# Substitutions in a nanobody directed at a Clostridium TetR regulator

The target was a TetR-family transcriptional regulator from Clostridium.

Target sequence: MNKNDKRYIQTEELILKVFYDLVYEKGFDRVTVKDITKDAGISRGAFYIHYEDKYDLLSHCENTALNELKLISYDMNKLENAPSEEDFKYFFTKIICYYRDNYKLAKSLLDENRNSELQEWIKNNLGNNIFNFYCKITGKDKLPISREYLSSYLYYAHLGIISEWFNCGMKEPPEKIAEIITKLSFNGVFNL

Starting nanobody, numbered sequentially along the chain: QVQLQESGGGLVQAGGSLRLSCAASGRTNLLQMMGWFRKAPGKEREFVAAIDTVKSNTYYADSVKGRFAFSRDNAKNTVYLQMNSLKPEDTAVYYCVASDLLPYDLALPDQYQYWGQGTQVTVSS

All structures and changes in binding were predicted by computer, and none was measured experimentally.

Candidate 1. L102P/Y104G was predicted to impair binding severely. In the starting design, the first reference, these CDR3 residues lay against the target: L102 on Y74 and N77, with backbone hydrogen bonds to N128 and N132, and Y104 on F131, N132, C135 and D141. The variant could not be placed reliably. Proline lacks a backbone NH and glycine a side chain, so either could have been responsible.

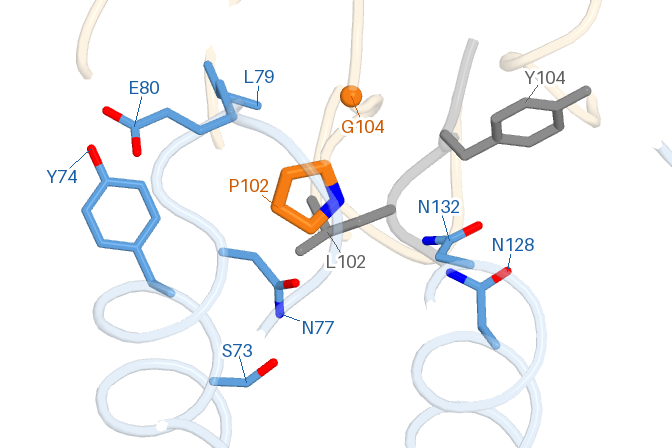
L102P/Y104G near target Y74, N77, N128 and N132, with old side chains gray, new ones orange and target residues blue. In every panel, a dashed line is a polar contact in that particular model; the discussion ignores those that don't recur across predictions.

Candidate 2. Against the target, L31G made for a far worse predicted binder, with no dependable binding geometry. L31, in CDR1, had hydrogen-bonded to target K70 through its backbone. Glycine retains those atoms, so the cause may have been a loosened loop.

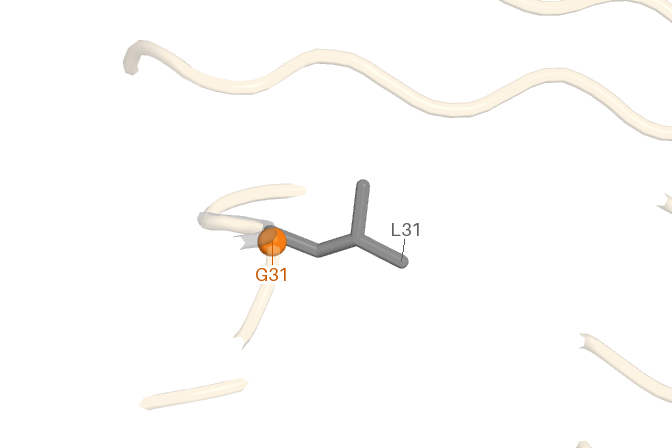
L31G laid onto the reference pose, with no target residue near enough to draw.

Candidate 3. Within the binder, the L102F/Y104E change sharply decreased predicted affinity. No convincing complex emerged. Glutamate may have been unwelcome beside target F131 and the acidic D141, although the paired substitutions left the cause open.

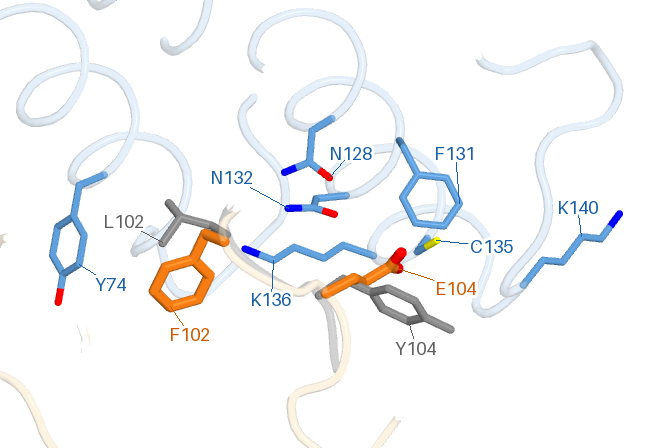
L102F/Y104E laid onto the reference pose, near target Y74, N128, F131 and C135.

Candidate 4. V54A/L102Y probably made little difference to modelled binding. In CDR2, A54 kept target Y74 but lost L71, while binder Y102 kept target N77 and N128 but lost Y74 and N132. The nanobody shifted: its N29 disengaged, and its R27 and L30 reached target N67, perhaps offsetting the losses. The reference was retained.

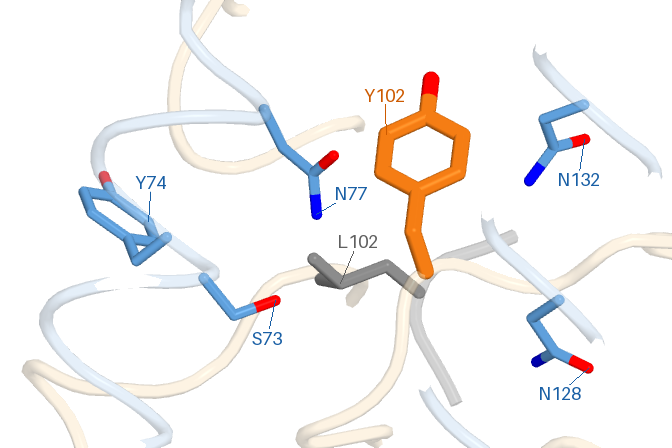
L102Y near target Y74, N77, N128 and N132.

Candidate 5. Against the target, Y104F was predicted to make a much poorer binder. Removing only the hydroxyl left the binding mode uncertain. The tyrosine had shown packing but no hydrogen bond to the target, so its contacts did not explain so large a loss.

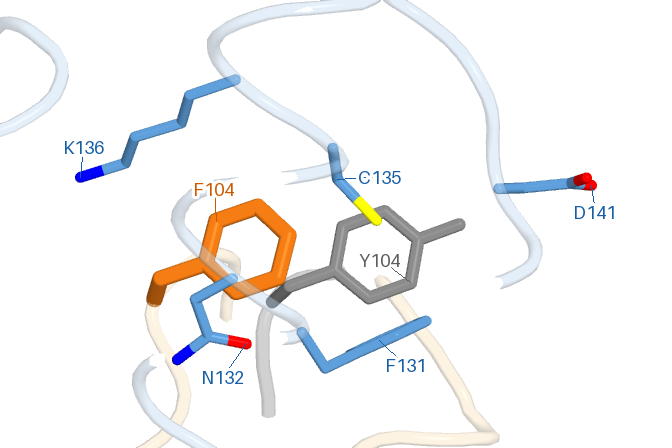
Y104F near target F131, N132, C135 and D141.

Candidate 6. The binder's L101M change greatly lowered its expected affinity. Leucine, in CDR3, had rested on target N124 and N128, whereas the methionine variant had no trustworthy placement. A flexible, unbranched chain may have supported this surface less well.

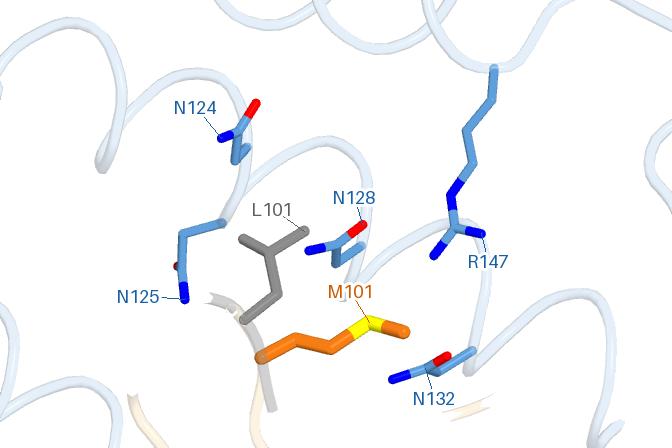
L101M near target N124, N125 and N128.

Candidate 7. K55R/L101Y was predicted to improve binding and became the reference. In CDR2, R55 kept the salt bridge to target D75 and contact with Y74, reached L71, and avoided lysine's close approach to the like-charged K78. Binder Y101 added a hydrogen bond to target N124 and contact with N125, plausibly because a polar ring suits these amides. Either substitution could have outweighed binder Y104's withdrawal from target F131 and D141.

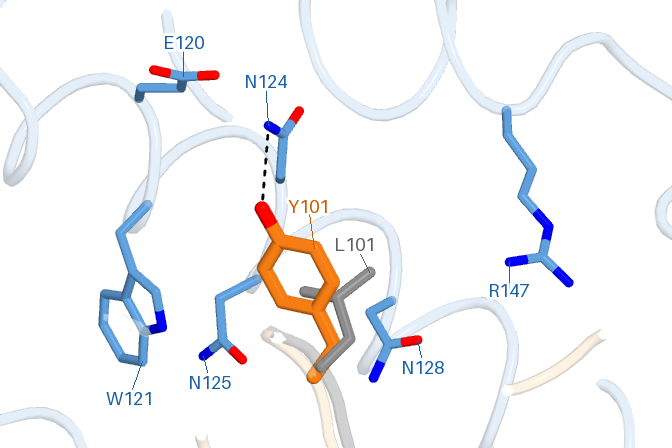
L101Y near target W121, N124, N125 and N128.

Candidate 8. Against the target, L102I/Y104W made for a far weaker computed binder, whose orientation was unresolved. In the reference, Y104 lay on target N132, C135 and K136. Tryptophan may have been too bulky there, or isoleucine's branching may have disturbed the backbone bonds to target N128 and N132.

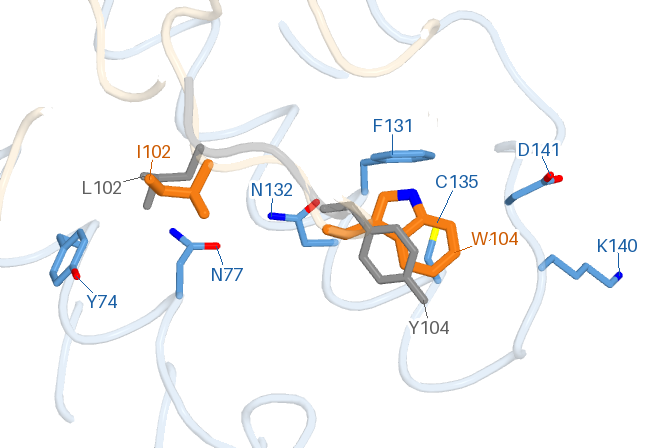
L102I/Y104W near target Y74, N77, F131 and C135.

Candidate 9. Within the binder, Q32M increased predicted affinity and was carried forward. This CDR1 position gave up a hydrogen bond to target N125, kept K70 and gained W121. Binder D100 also formed a backbone hydrogen bond to target W121, and binder Y104 regained target F131. A pliable nonpolar chain apparently suited the space between lysine's hydrocarbon stem and the indole ring better than an amide did.

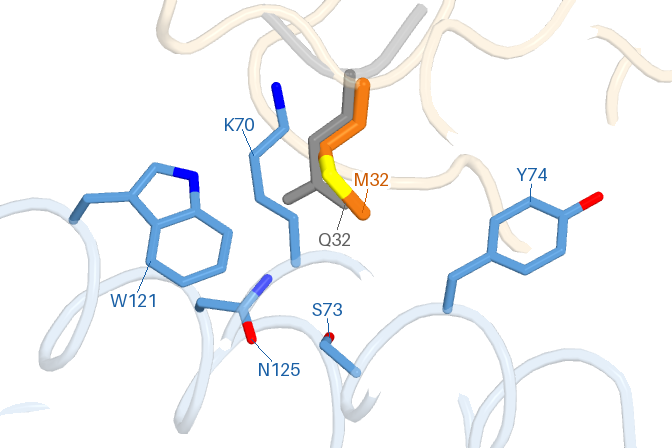
Q32M near target K70, Y74, W121 and N125.

Candidate 10. L31G, now in the updated reference, was predicted to impair binding. The backbone bond to target K70 survived and binder L30 gained one to target W121, but binder Y59 lost its hydrogen bond to target Y74. The penalty was smaller than before and again suggested an indirect role for leucine in shaping the loop.

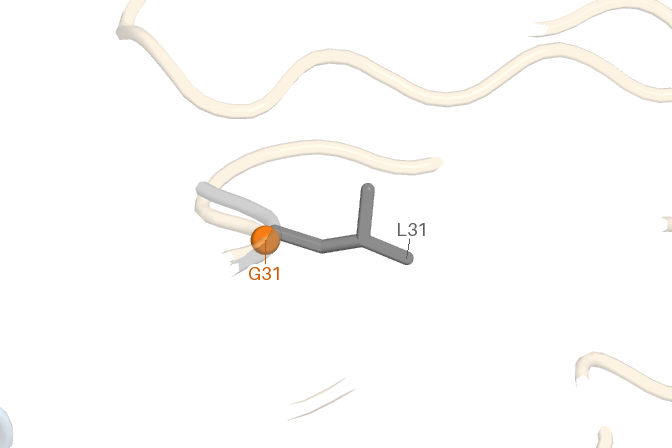
L31G, with no target residue close enough to show.

Candidate 11. Against the target, M32F/Y101W made for a worse predicted binder. F32 added target Y74 to its contacts with K70 and W121, but binder W101 retained only target N128, losing N125 and the hydrogen bond to N124. That retreat was a plausible cause, though neither substitution was tested alone.

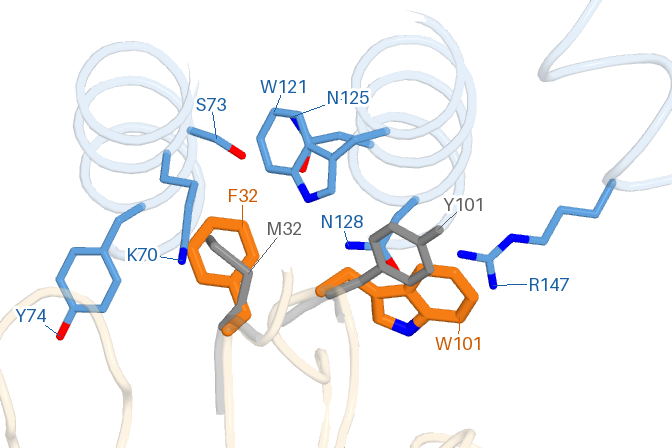
M32F/Y101W near target K70, Y74, W121 and N128.

Candidate 12. Within the binder, D52S/Y104H decreased computed affinity substantially. S52, in CDR2, still touched target Y74 but no longer hydrogen-bonded to it, and the smaller H104 ring lost target C135. Binder Y101 also lost its bond to target N124. New backbone bonds from binder L30 and D100 apparently could not compensate.

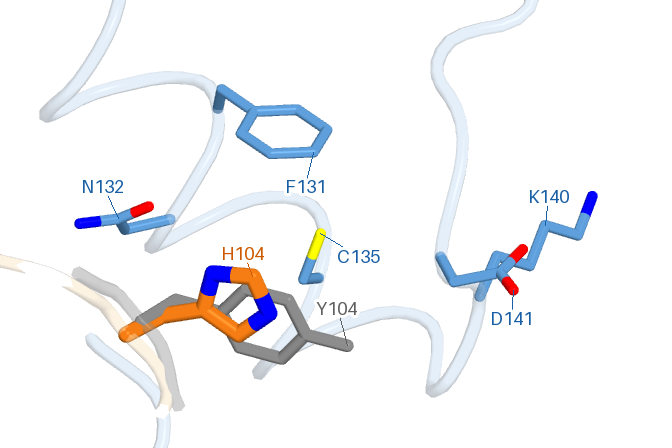
Y104H near target F131, N132 and C135.

Candidate 13. L30F was predicted to strengthen binding and joined the reference. Leucine at this CDR1 position had touched target L66 and W121, and phenylalanine reached E117 and L118 as well. The broader ring probably covered this largely hydrophobic patch more fully, even though binder M32 lost contact with target W121.

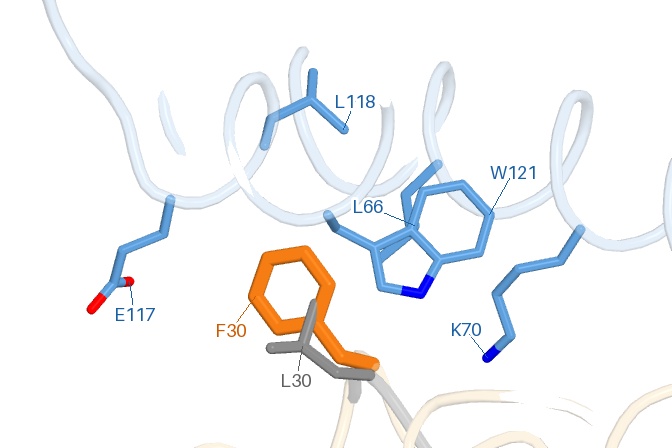
L30F near target L66, E117, L118 and W121.

Candidate 14. Against the target, Y101H gave a weaker binder in the prediction. Tyrosine had spanned target W121, N124, N125 and N128, hydrogen-bonding to N124. Histidine touched and hydrogen-bonded to N128 alone, and binder Y104 lost target N132. A replacement hydrogen bond seemingly could not make up for the reduced coverage.

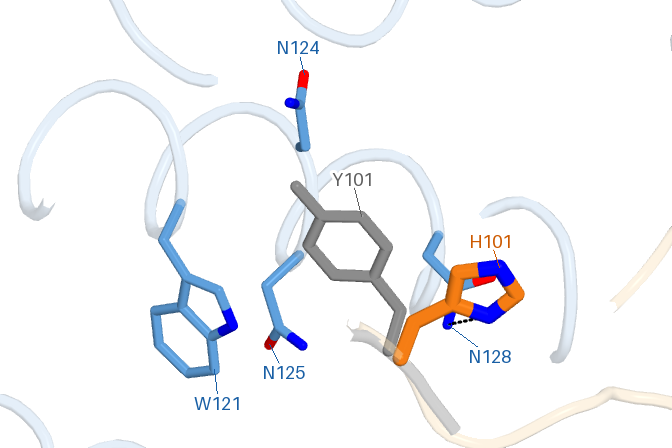
Y101H near target W121, N124, N125 and N128.

Candidate 15. The binder's F30G change lowered its expected affinity. Packing against target L66, E117, L118 and W121 gave way to a backbone bond to W121. Elsewhere in the binder, M32 and D100 gained contacts while N29 and V54 lost some. The result supported the inference that position 30 benefited from hydrophobic bulk.

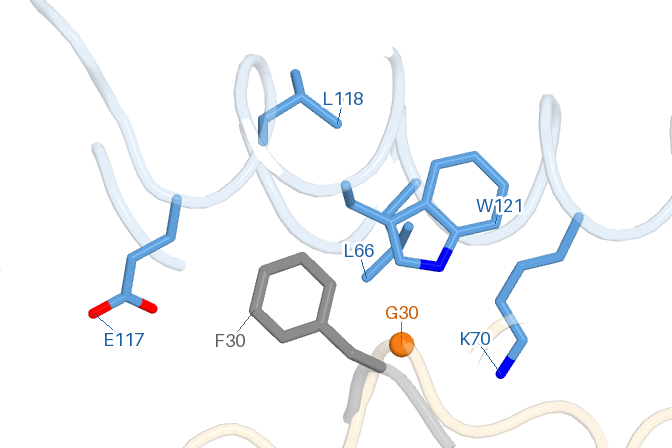
F30G near target L66, E117, L118 and W121.

Candidate 16. M32Q/Q111E was predicted to weaken binding. Q32 recovered its hydrogen bond to target N125 but lost methionine's contact with Y74. In CDR3, Q111 had only grazed target F131, whereas glutamate formed a salt bridge with target R147. Candidate 9 suggested that the reversion at position 32 was costly, but the separate effect of Q111E remained unknown.

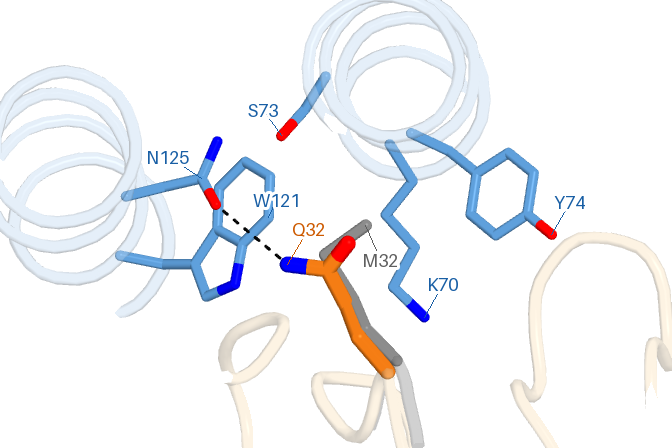
M32Q near target K70, Y74, W121 and N125.

Candidate 17. Against the target, V54I made for an essentially unchanged predicted binder and was not adopted. Isoleucine kept target K70 and Y74 but lost L71, and binder Y59 lost its hydrogen bond to target Y74. The extra carbon appeared to be tolerated without benefit.

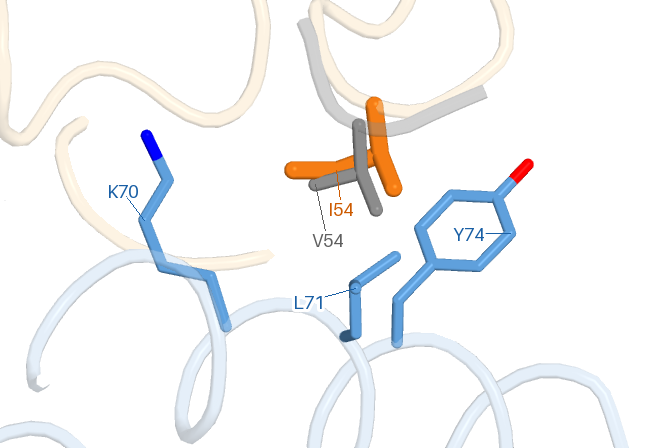
V54I near target K70, L71 and Y74.

Candidate 18. Within the binder, L102F did not appreciably alter predicted affinity, and leucine was retained. Phenylalanine preserved the packing and backbone bonds at this position and added target K78, while binder Y59 lost its bond to target Y74. This tolerance pointed to Y104E as the likelier problem in candidate 3, although the backgrounds differed.

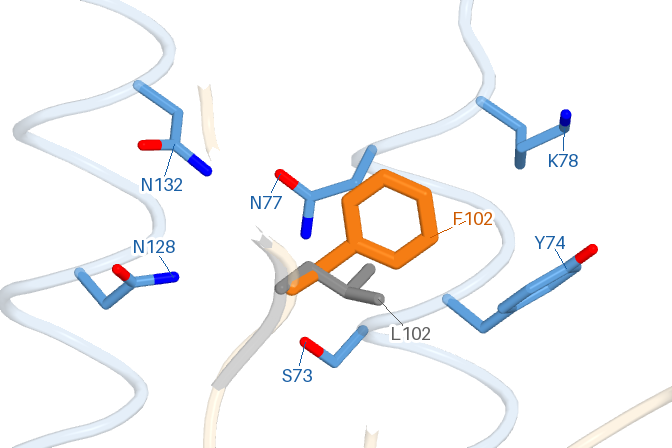
L102F near target Y74, N77, K78, N128 and N132.

The best design carried L30F/Q32M/K55R/L101Y. Its interface was modelled with confidence, and it was predicted to bind far better than the starting nanobody.

Final sequence: QVQLQESGGGLVQAGGSLRLSCAASGRTNFLMMMGWFRKAPGKEREFVAAIDTVRSNTYYADSVKGRFAFSRDNAKNTVYLQMNSLKPEDTAVYYCVASDYLPYDLALPDQYQYWGQGTQVTVSS

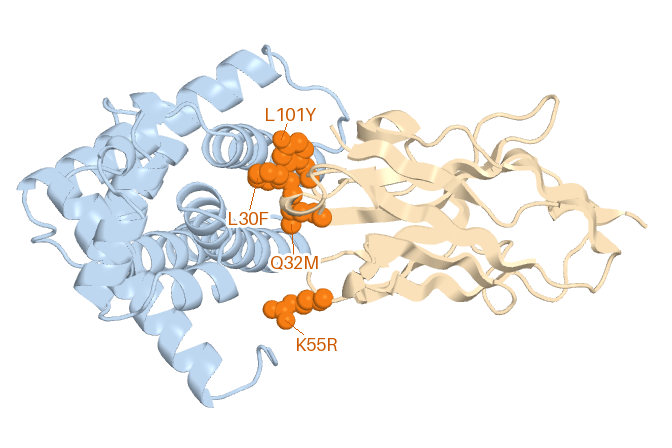
The final complex, with the target pale blue, the binder pale orange and the L30F/Q32M/K55R/L101Y side chains as orange spheres.

Overall, the predictions favored broad side-chain packing across the target's helices. In CDR1, this meant phenylalanine at 30 for the patch around target L66, L118 and W121, and methionine at 32 beside target K70 and Y74. In CDR2, the preferred design surrounded target Y74 with hydrogen bonds from binder D52, N57 and Y59 and a small hydrophobic residue at 54, while binder R55 paired with target D75. In CDR3, the predictions favored tyrosine at 101 over target N124, N125 and N128, leucine or phenylalanine at 102 with its backbone bonds intact, and tyrosine at 104 against target F131 and C135. The gain from binder R55 and Y101 was seen only as a pair.

The predictions disfavored glycine at binder positions 30 and 31, and methionine or histidine at 101. Every candidate that replaced binder Y104 fared far worse, even when the only change was removal of its hydroxyl.